# An antibody interface with a FeoA-like domain

The target is a ferrous iron transporter FeoA-like domain-containing protein from unclassified Chloroflexota.

Target sequence: MAEDHLRISMSEMTAGEEGVVLEYQRGCMFKSRLASLGFTPGARVSMTQNYGHGPLIVTVRGTLVALGRGEAAKIIVERGH

Starting antibody Fv, numbered sequentially along each chain: VH: EVQLQESGPSLVKPSQTLSLTCSVTGDSVTSDLWSWIRKFPGNKLEYMGYIKLNGGTVYHPSLKSRISITRDTSKNQYYLQLNSVTTEDTATYYCASTLRYVWGAGTTVTVSS VL: DIVLTQSPATLSVTPGDSVSLSCRASQSVGNSLHWYQQKSHESPRLLIKYADDLESGIPSRFSGSGSGTDFTLSINSVETEDFGMYFCQQGYRLPLTFGGGTKLEIK

Predicted starting complex, target first:
Amino acid sequence: MAEDHLRISMSEMTAGEEGVVLEYQRGCMFKSRLASLGFTPGARVSMTQNYGHGPLIVTVRGTLVALGRGEAAKIIVERGH
Amino acid sequence: EVQLQESGPSLVKPSQTLSLTCSVTGDSVTSDLWSWIRKFPGNKLEYMGYIKLNGGTVYHPSLKSRISITRDTSKNQYYLQLNSVTTEDTATYYCASTLRYVWGAGTTVTVSS
Amino acid sequence: DIVLTQSPATLSVTPGDSVSLSCRASQSVGNSLHWYQQKSHESPRLLIKYADDLESGIPSRFSGSGSGTDFTLSINSVETEDFGMYFCQQGYRLPLTFGGGTKLEIK
Repeated sequence: MAEDHLRISMSEMTAGEEGVVLEYQRGCMFKSRLASLGFTPGARVSMTQNYGHGPLIVTVRGTLVALGRGEAAKIIVERGH
Repeated sequence: EVQLQESGPSLVKPSQTLSLTCSVTGDSVTSDLWSWIRKFPGNKLEYMGYIKLNGGTVYHPSLKSRISITRDTSKNQYYLQLNSVTTEDTATYYCASTLRYVWGAGTTVTVSS
Repeated sequence: DIVLTQSPATLSVTPGDSVSLSCRASQSVGNSLHWYQQKSHESPRLLIKYADDLESGIPSRFSGSGSGTDFTLSINSVETEDFGMYFCQQGYRLPLTFGGGTKLEIK
């Protein structure tokens, strides 16, 4: 069941799923870019497209943003929002 | 610098409602996921629940029927209510920030007749 | 509920010793395992988040390792200020849970 894992990387979110950004994982080299795109602690996000490979399409603050899987893997999200 | 301070009674009688306040300074009570955690005699910790940024709550299933966590943005505080307490609710109660991992100093509550 | 089992319950050491504290989860928690220290009359202090990410301001003699079910907090050359209680906590699945703690005490 998708709700079994409370806090996951954004790259593990399934299409249609919503969550809240908590923090960036250690080793994230993209913090300034991600922050400028709206992926800051407390931001609500929705996964629009995740095929398991290739780029992800995520909605943040009403804007669709394309992310690489390496970037998304470093964003920790709490599910169930 | 975010700081949290618990306040409330140190003694509550069985069957009454335990009410605690957490005063938050250095951040808005709407900008984090604010939790209540308690430590029982014998050093066992229990994560009681938290209030989300949007005001929704998450509670430990064993407490869900008698716990309430609320907040007051004008006072920058959030609250714990625990109904129908028993001596098993005797503990040190902490408020804590999820995003910053900061805890208050704790307040010890004894439930006794 | 995910049960976190910490061992040993008490660890008696001399300052300068190096030690390892164990936290075992009853089921996988990925890397969502955090370590706290609580000294007498103090609030808990975060040491390590996400298994191995040392919190800013924590001495480098502290380190964490592990993933899944088996986690270790290591203290290289224990100092006198390190004595106290150590707890692990998982943030992977509700209800969020803590381990029973390890007391680090002077021999």

All structures here are computer models, and the binding effects are predicted from them rather than measured.

## The heavy-chain loops and the light chain's polar contacts

The first variant is heavy N54K, in CDR-H2, where Asn54 only grazes target Arg44. Modelled in complex with the target, it is seemingly a weaker binder than the starting design. No reliable pose emerges; repulsion between the lysine and Arg44 is a plausible cause.

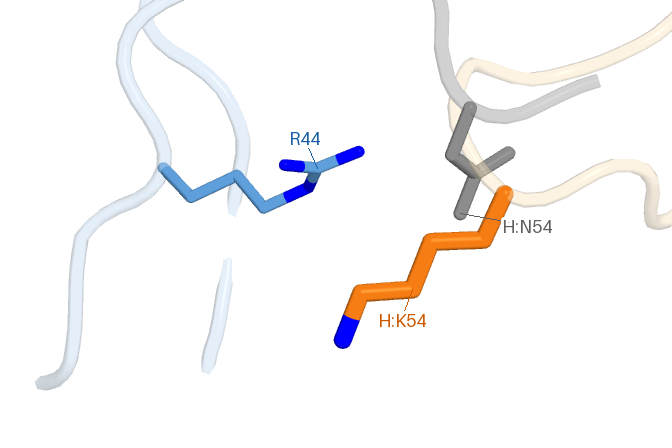
Heavy N54K near target Arg44, with the old side chain gray, the new one orange and target residues blue. Dashes in these pictures mark polar contacts in a single prediction; the discussion ignores those that don't recur across predictions.

Heavy K52R is next combined with light Y50L/R93G. Heavy Lys52 hydrogen-bonds to the target's Gly80 backbone and rests against His81. Light Tyr50 hydrogen-bonds to and packs against target Glu23, and light Arg93 forms a salt bridge with target Asp4. The combination is expected to lower affinity sharply. Its pose is uncertain, and although the lost light-chain bonds may matter, no single replacement can be blamed.

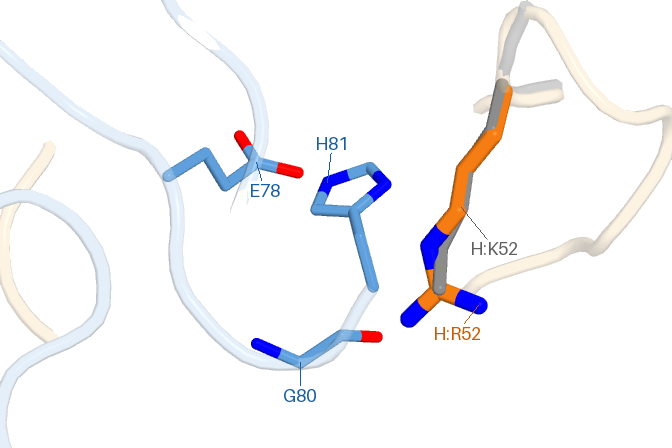
Heavy K52R, overlaid on the earlier pose, with target Glu78, Gly80 and His81.

Heavy Y50H/T98K/Y101D replaces two tyrosines, which hydrogen-bond to and lie against target Glu78 and Glu23 respectively, and a threonine that brushes target Arg7. This set is predicted to impair binding severely, and yields no dependable pose. Like charges may contribute, since it would put lysine near Arg7 and aspartate near Glu23.

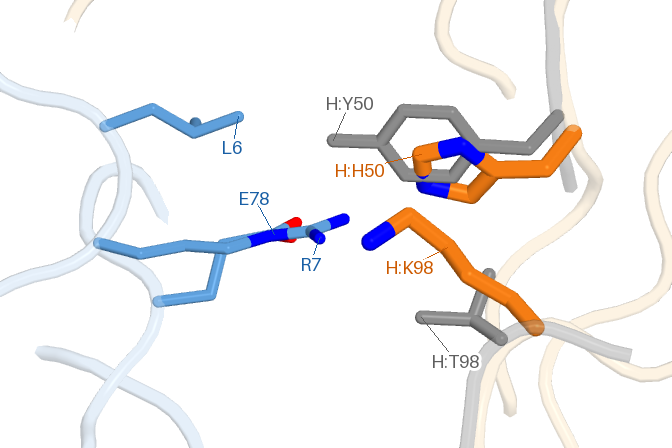
Heavy Y50H/T98K, overlaid on the earlier pose, with target Leu6, Arg7 and Glu78.

Light Y50P/D52M/R93S alters the partners of target Glu23, Arg26 and Asp4, the last two held by salt bridges. The modelled variant appears to be a weaker binder. Pro50 and Ser93 still touch their partners and Met52 hardly reaches Arg26, but their polar bonds are gone, as is light Lys49's salt bridge to Glu23. New contacts with target Gln25 and Lys31 apparently do not compensate.

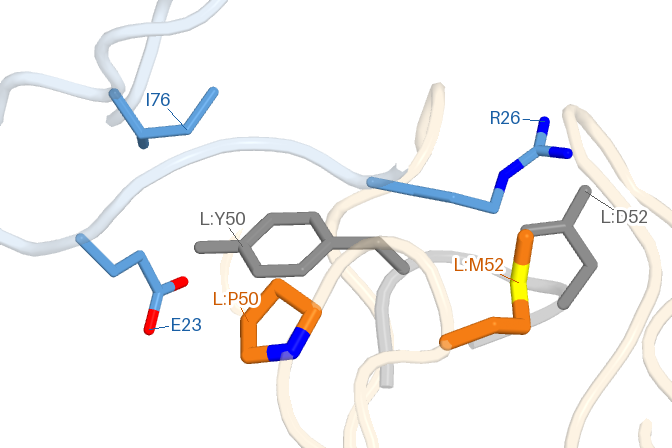
Light Y50P/D52M with target Glu23, Arg26 and Ile76.

Heavy N54E changes the asparagine that skims target Arg44. It is expected to leave affinity about where it was. The glutamate lightly touches Arg44 and His81 without forming a salt bridge, suggesting a peripheral site that tolerates negative charge without rewarding it. The starting design remains the best so far.

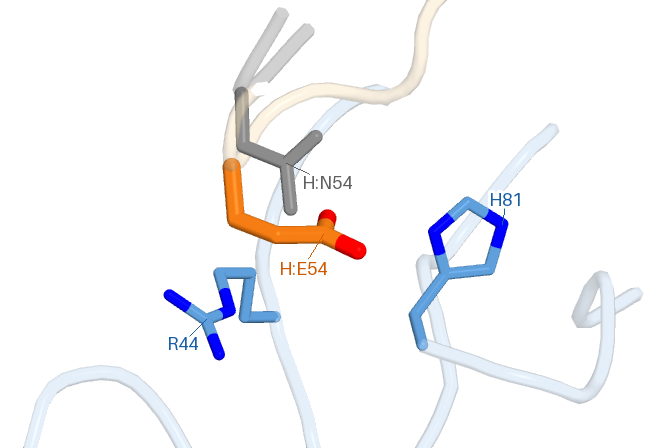
Heavy N54E with target Arg44 and His81.

## The CDR3 loops and heavy-chain tyrosines

Heavy L99D accompanies light G91D/L94I. Heavy Leu99 sits against target Leu22 and Pro41, light Gly91 grazes target Leu6 and Arg7, and light Leu94 contacts Leu6. The prediction is a large loss of binding, with no settled pose. Desolvating an aspartate against nonpolar residues would be costly, though the three effects cannot be separated.

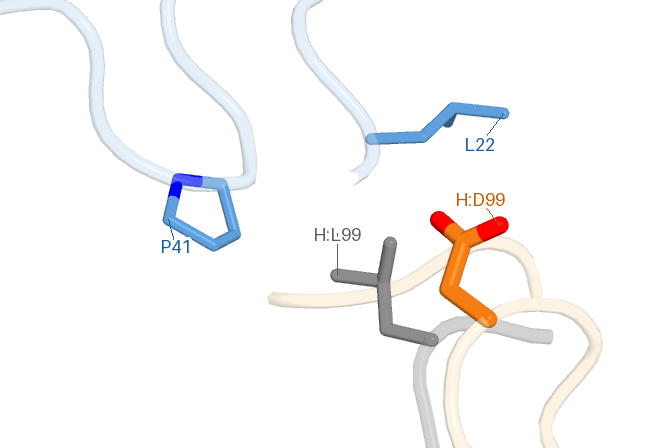
Heavy L99D, overlaid on the earlier pose, with target Leu22 and Pro41.

Light G91E changes only the glycine beside target Leu6 and Arg7. In the model, this variant is seemingly a weaker binder. Despite the nearby arginine, no reliable pose is found, perhaps because there is little room for a side chain.

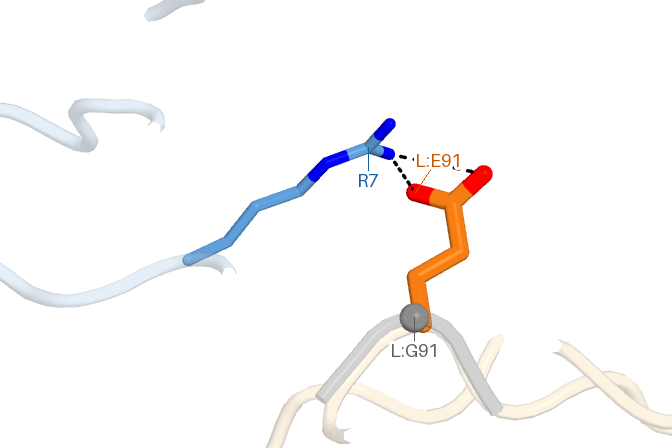
Light G91E with target Arg7.

Heavy Y101L replaces the CDR-H3 tyrosine that bonds to and packs against target Glu23. It is expected to lower affinity greatly. The pose becomes uncertain, probably because leucine offers the carboxylate neither a hydroxyl donor nor a flat ring.

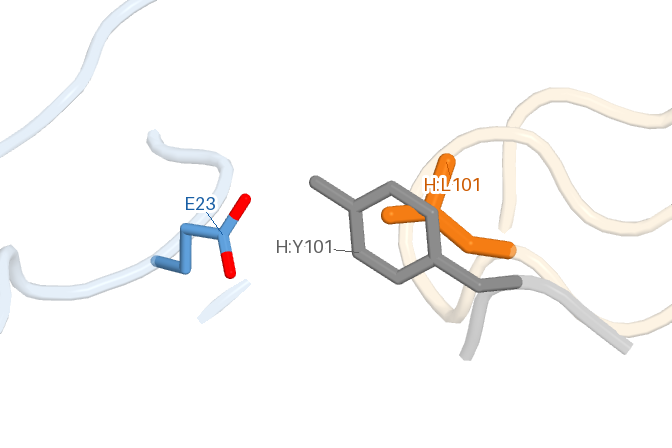
Heavy Y101L, overlaid on the earlier pose, with target Glu23.

Heavy Y50V tests the corresponding tyrosine at target Glu78. It is predicted to impair binding severely, leaving no convincing pose. Valine is short and nonpolar, so it presumably supplies neither the reach nor the hydrogen bond.

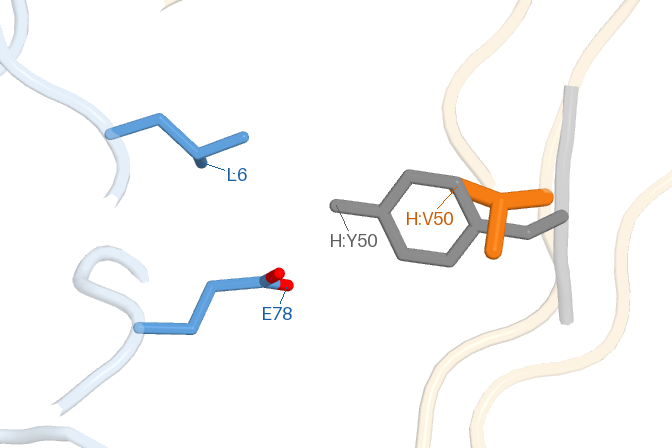
Heavy Y50V, overlaid on the earlier pose, with target Leu6 and Glu78.

## CDR-H2 and the light-chain face

Heavy L53F replaces a leucine lying against target Val20 and Gly42. The modelled variant is seemingly a stronger binder and becomes the best design so far. Phe53 keeps both contacts and adds Leu22 and Pro41, while heavy Leu33 also meets Leu22. Fuller coverage of this nonpolar patch likely outweighs the loss of light Lys49's salt bridge to Glu23.

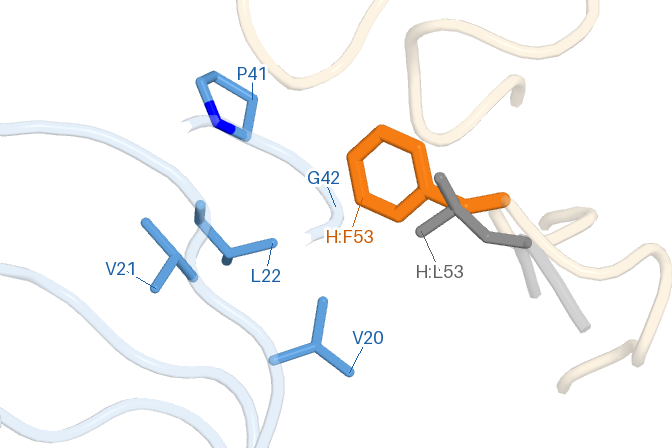
Heavy L53F with target Val20, Leu22, Pro41 and Gly42.

On this background, light Y50I/D53T/L96Y replaces the tyrosine bonded to target Glu23, an aspartate resting against Arg26, and a leucine that brushes Leu6 and Arg7. Affinity is expected to fall steeply. With no reliable pose, a lost hydrogen bond and crowding at position 96 remain only possible explanations.

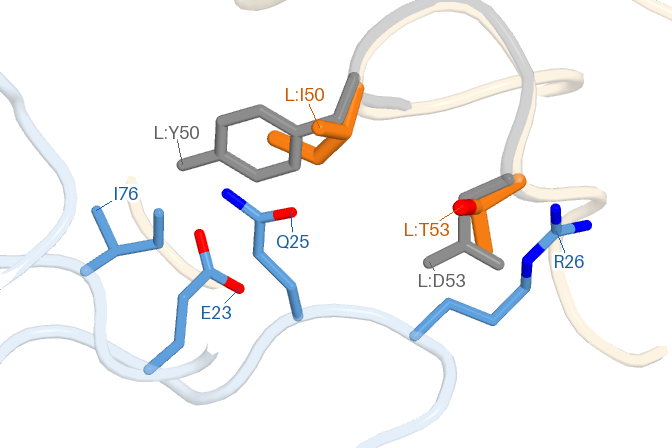
Light Y50I/D53T, overlaid on the earlier pose, with target Glu23 and Arg26.

Heavy Y50R joins light K49Y/R93G. Heavy Tyr50 bonds to target Glu78, the framework residue light Lys49 now just grazes Glu23, and light Arg93 lies against Asp4. The trio is predicted to impair binding greatly, and its pose is unresolved. Arginine could in principle pair with Glu78, but may be a poor substitute for the ring; the other replacements obscure its effect.

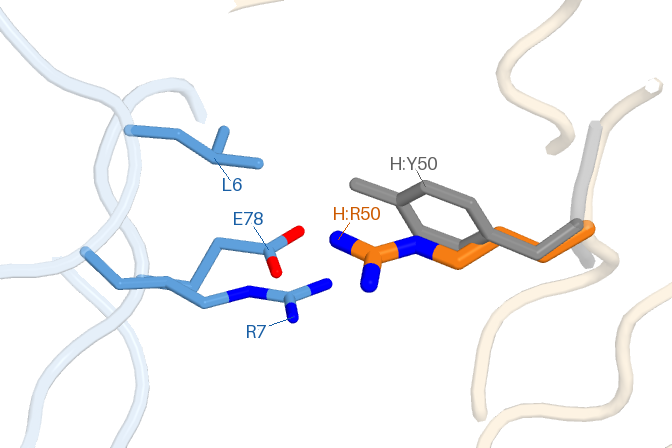
Heavy Y50R, overlaid on the earlier pose, with target Arg7 and Glu78.

Heavy K52R is now made alone, at a lysine that in this background simply rests against target His81. The variant appears in the model to be a stronger binder, and is carried forward. Arg52 retains that contact, forms a salt bridge with Glu78 and hydrogen-bonds to the Arg79 and Gly80 backbone. Its guanidinium group can serve several acceptors at once, which probably explains the gain. Its earlier poor showing thus likely reflects the accompanying light-chain replacements, although the background differed.

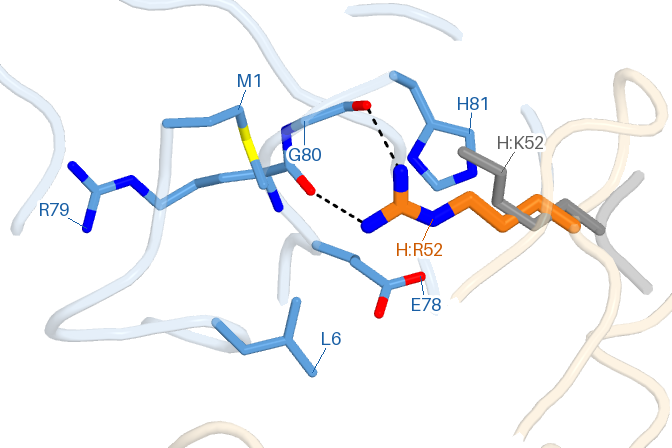
Heavy K52R with target Glu78, Arg79, Gly80 and His81.

Light S32V changes a CDR-L1 serine with no consistent target contact. It is expected to leave affinity essentially intact and is not adopted. Valine merely brushes target Arg7, apparently too little to matter.

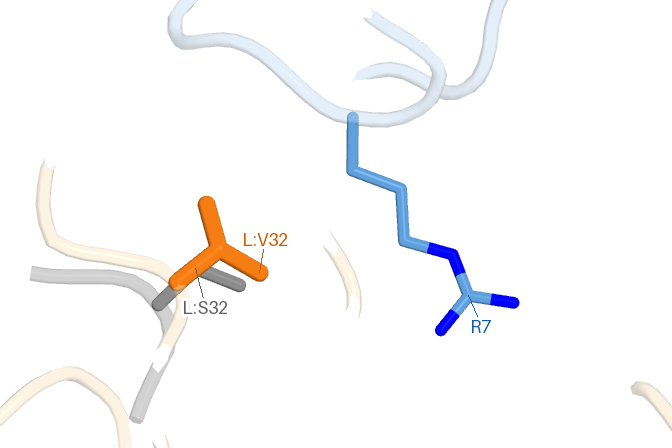
Light S32V with target Arg7.

Light Y50H replaces the tyrosine that hydrogen-bonds to target Glu23 and now packs against both Glu23 and Ile76. It is predicted to impair binding severely. Histidine keeps the hydrogen bond but loses the packing. Elsewhere, heavy Tyr50 gains a bond to target Arg7, while heavy Arg52 and light Tyr92 lose bonds to the target backbone. The larger ring may therefore help to seat the whole antibody.

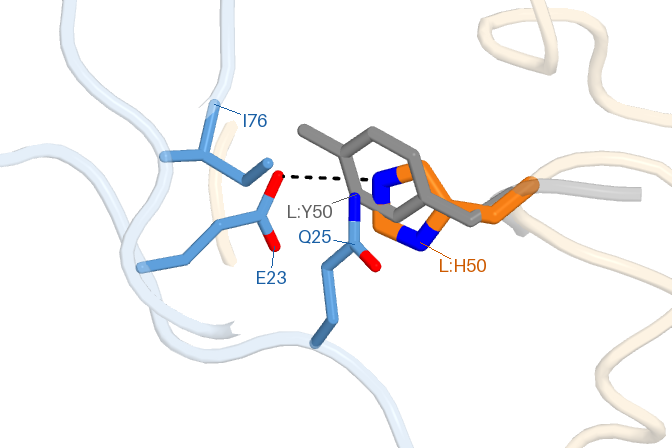
Light Y50H with target Glu23, Gln25 and Ile76.

## Around target Arg7 and Leu22

Heavy T98E is combined with light S32V/Y92R. Heavy Thr98 grazes target Arg7 and light Ser32 has no steady partner. Light Tyr92 bonds to and lies against target His5, and pairs backbone to backbone with Leu6. The modelled variant is seemingly a stronger binder and becomes the best design so far.

Glu98 forms a salt bridge with Arg7, which Val32 only brushes. Arg92 preserves the tyrosine's contacts, adding a hydrogen bond to the Arg7 backbone and a salt bridge with target Glu12, while heavy Phe53 loses touch with Leu22. Since S32V alone changed little, the two charged replacements probably supply the gain, in unknown shares.

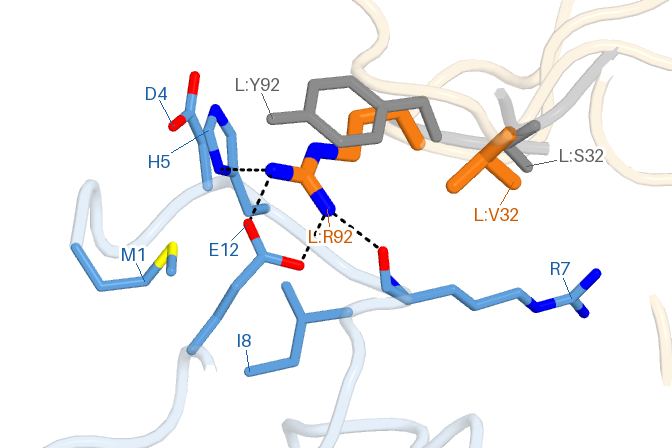
Light S32V/Y92R with target His5, Arg7 and Glu12.

Heavy L99R replaces the leucine packed against target Leu22. It is expected to lower affinity and is not kept. Arginine contacts Leu22 and Pro41 and bonds to the Leu22 backbone, and heavy Phe53 regains Leu22. However, heavy Arg52 loses a hydrogen bond to His81, and light Lys49 loses its salt bridge to Glu23, which had re-formed. Those losses, or placing a charge on a nonpolar patch, may outweigh the added contacts.

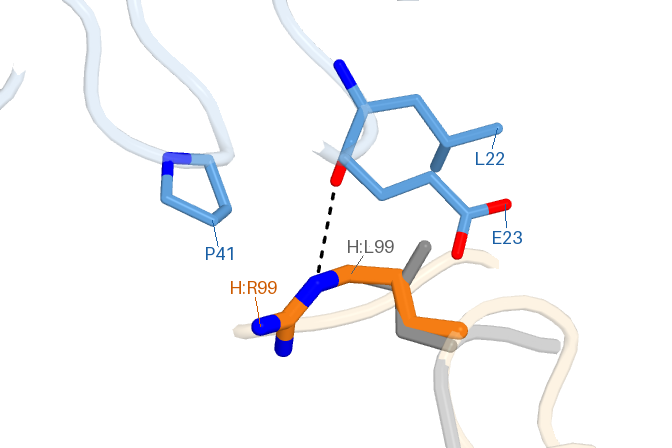
Heavy L99R with target Leu22, Glu23 and Pro41.

## The assembled interface

The best design overall carries heavy K52R/L53F/T98E and light S32V/Y92R. It has a confidently modelled interface and is predicted to bind far better than the starting design.

Final sequence: VH: EVQLQESGPSLVKPSQTLSLTCSVTGDSVTSDLWSWIRKFPGNKLEYMGYIRFNGGTVYHPSLKSRISITRDTSKNQYYLQLNSVTTEDTATYYCASELRYVWGAGTTVTVSS VL: DIVLTQSPATLSVTPGDSVSLSCRASQSVGNVLHWYQQKSHESPRLLIKYADDLESGIPSRFSGSGSGTDFTLSINSVETEDFGMYFCQQGRRLPLTFGGGTKLEIK

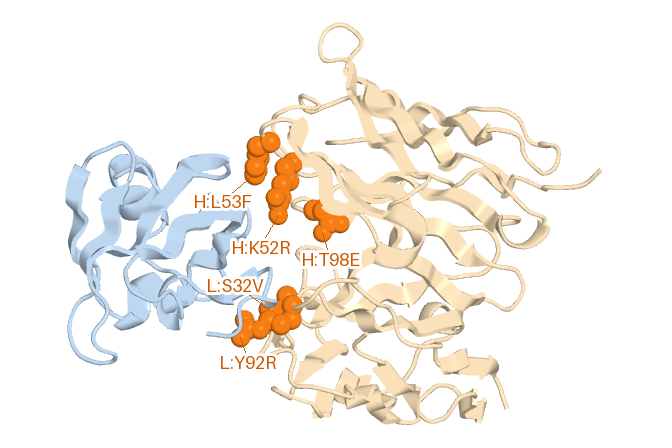
The final complex, with the target pale blue, the binder pale orange and the changed side chains as orange spheres.

The predictions favor three tyrosines against the target's glutamates: heavy Tyr50 at Glu78, and heavy Tyr101 and light Tyr50 at Glu23. The target's Val20, Leu22, Pro41 and Gly42 patch suits nonpolar side chains, with phenylalanine at heavy 53 and leucine at heavy 99.

Around these, the models favor complementary charges. Heavy Arg52 engages target Glu78 and the C-terminal backbone, and heavy Glu98 and light Arg92 pair with target Arg7 and Glu12, though those two were tested only together. Light Asp52 and Arg93 retain salt bridges to target Arg26 and Asp4, but neither was changed alone.

The predictions argue against replacing the three tyrosines, even with histidine where it keeps a hydrogen bond. They also disfavor a charge at heavy 99, lysine at heavy 54 and an acidic side chain in place of light Gly91.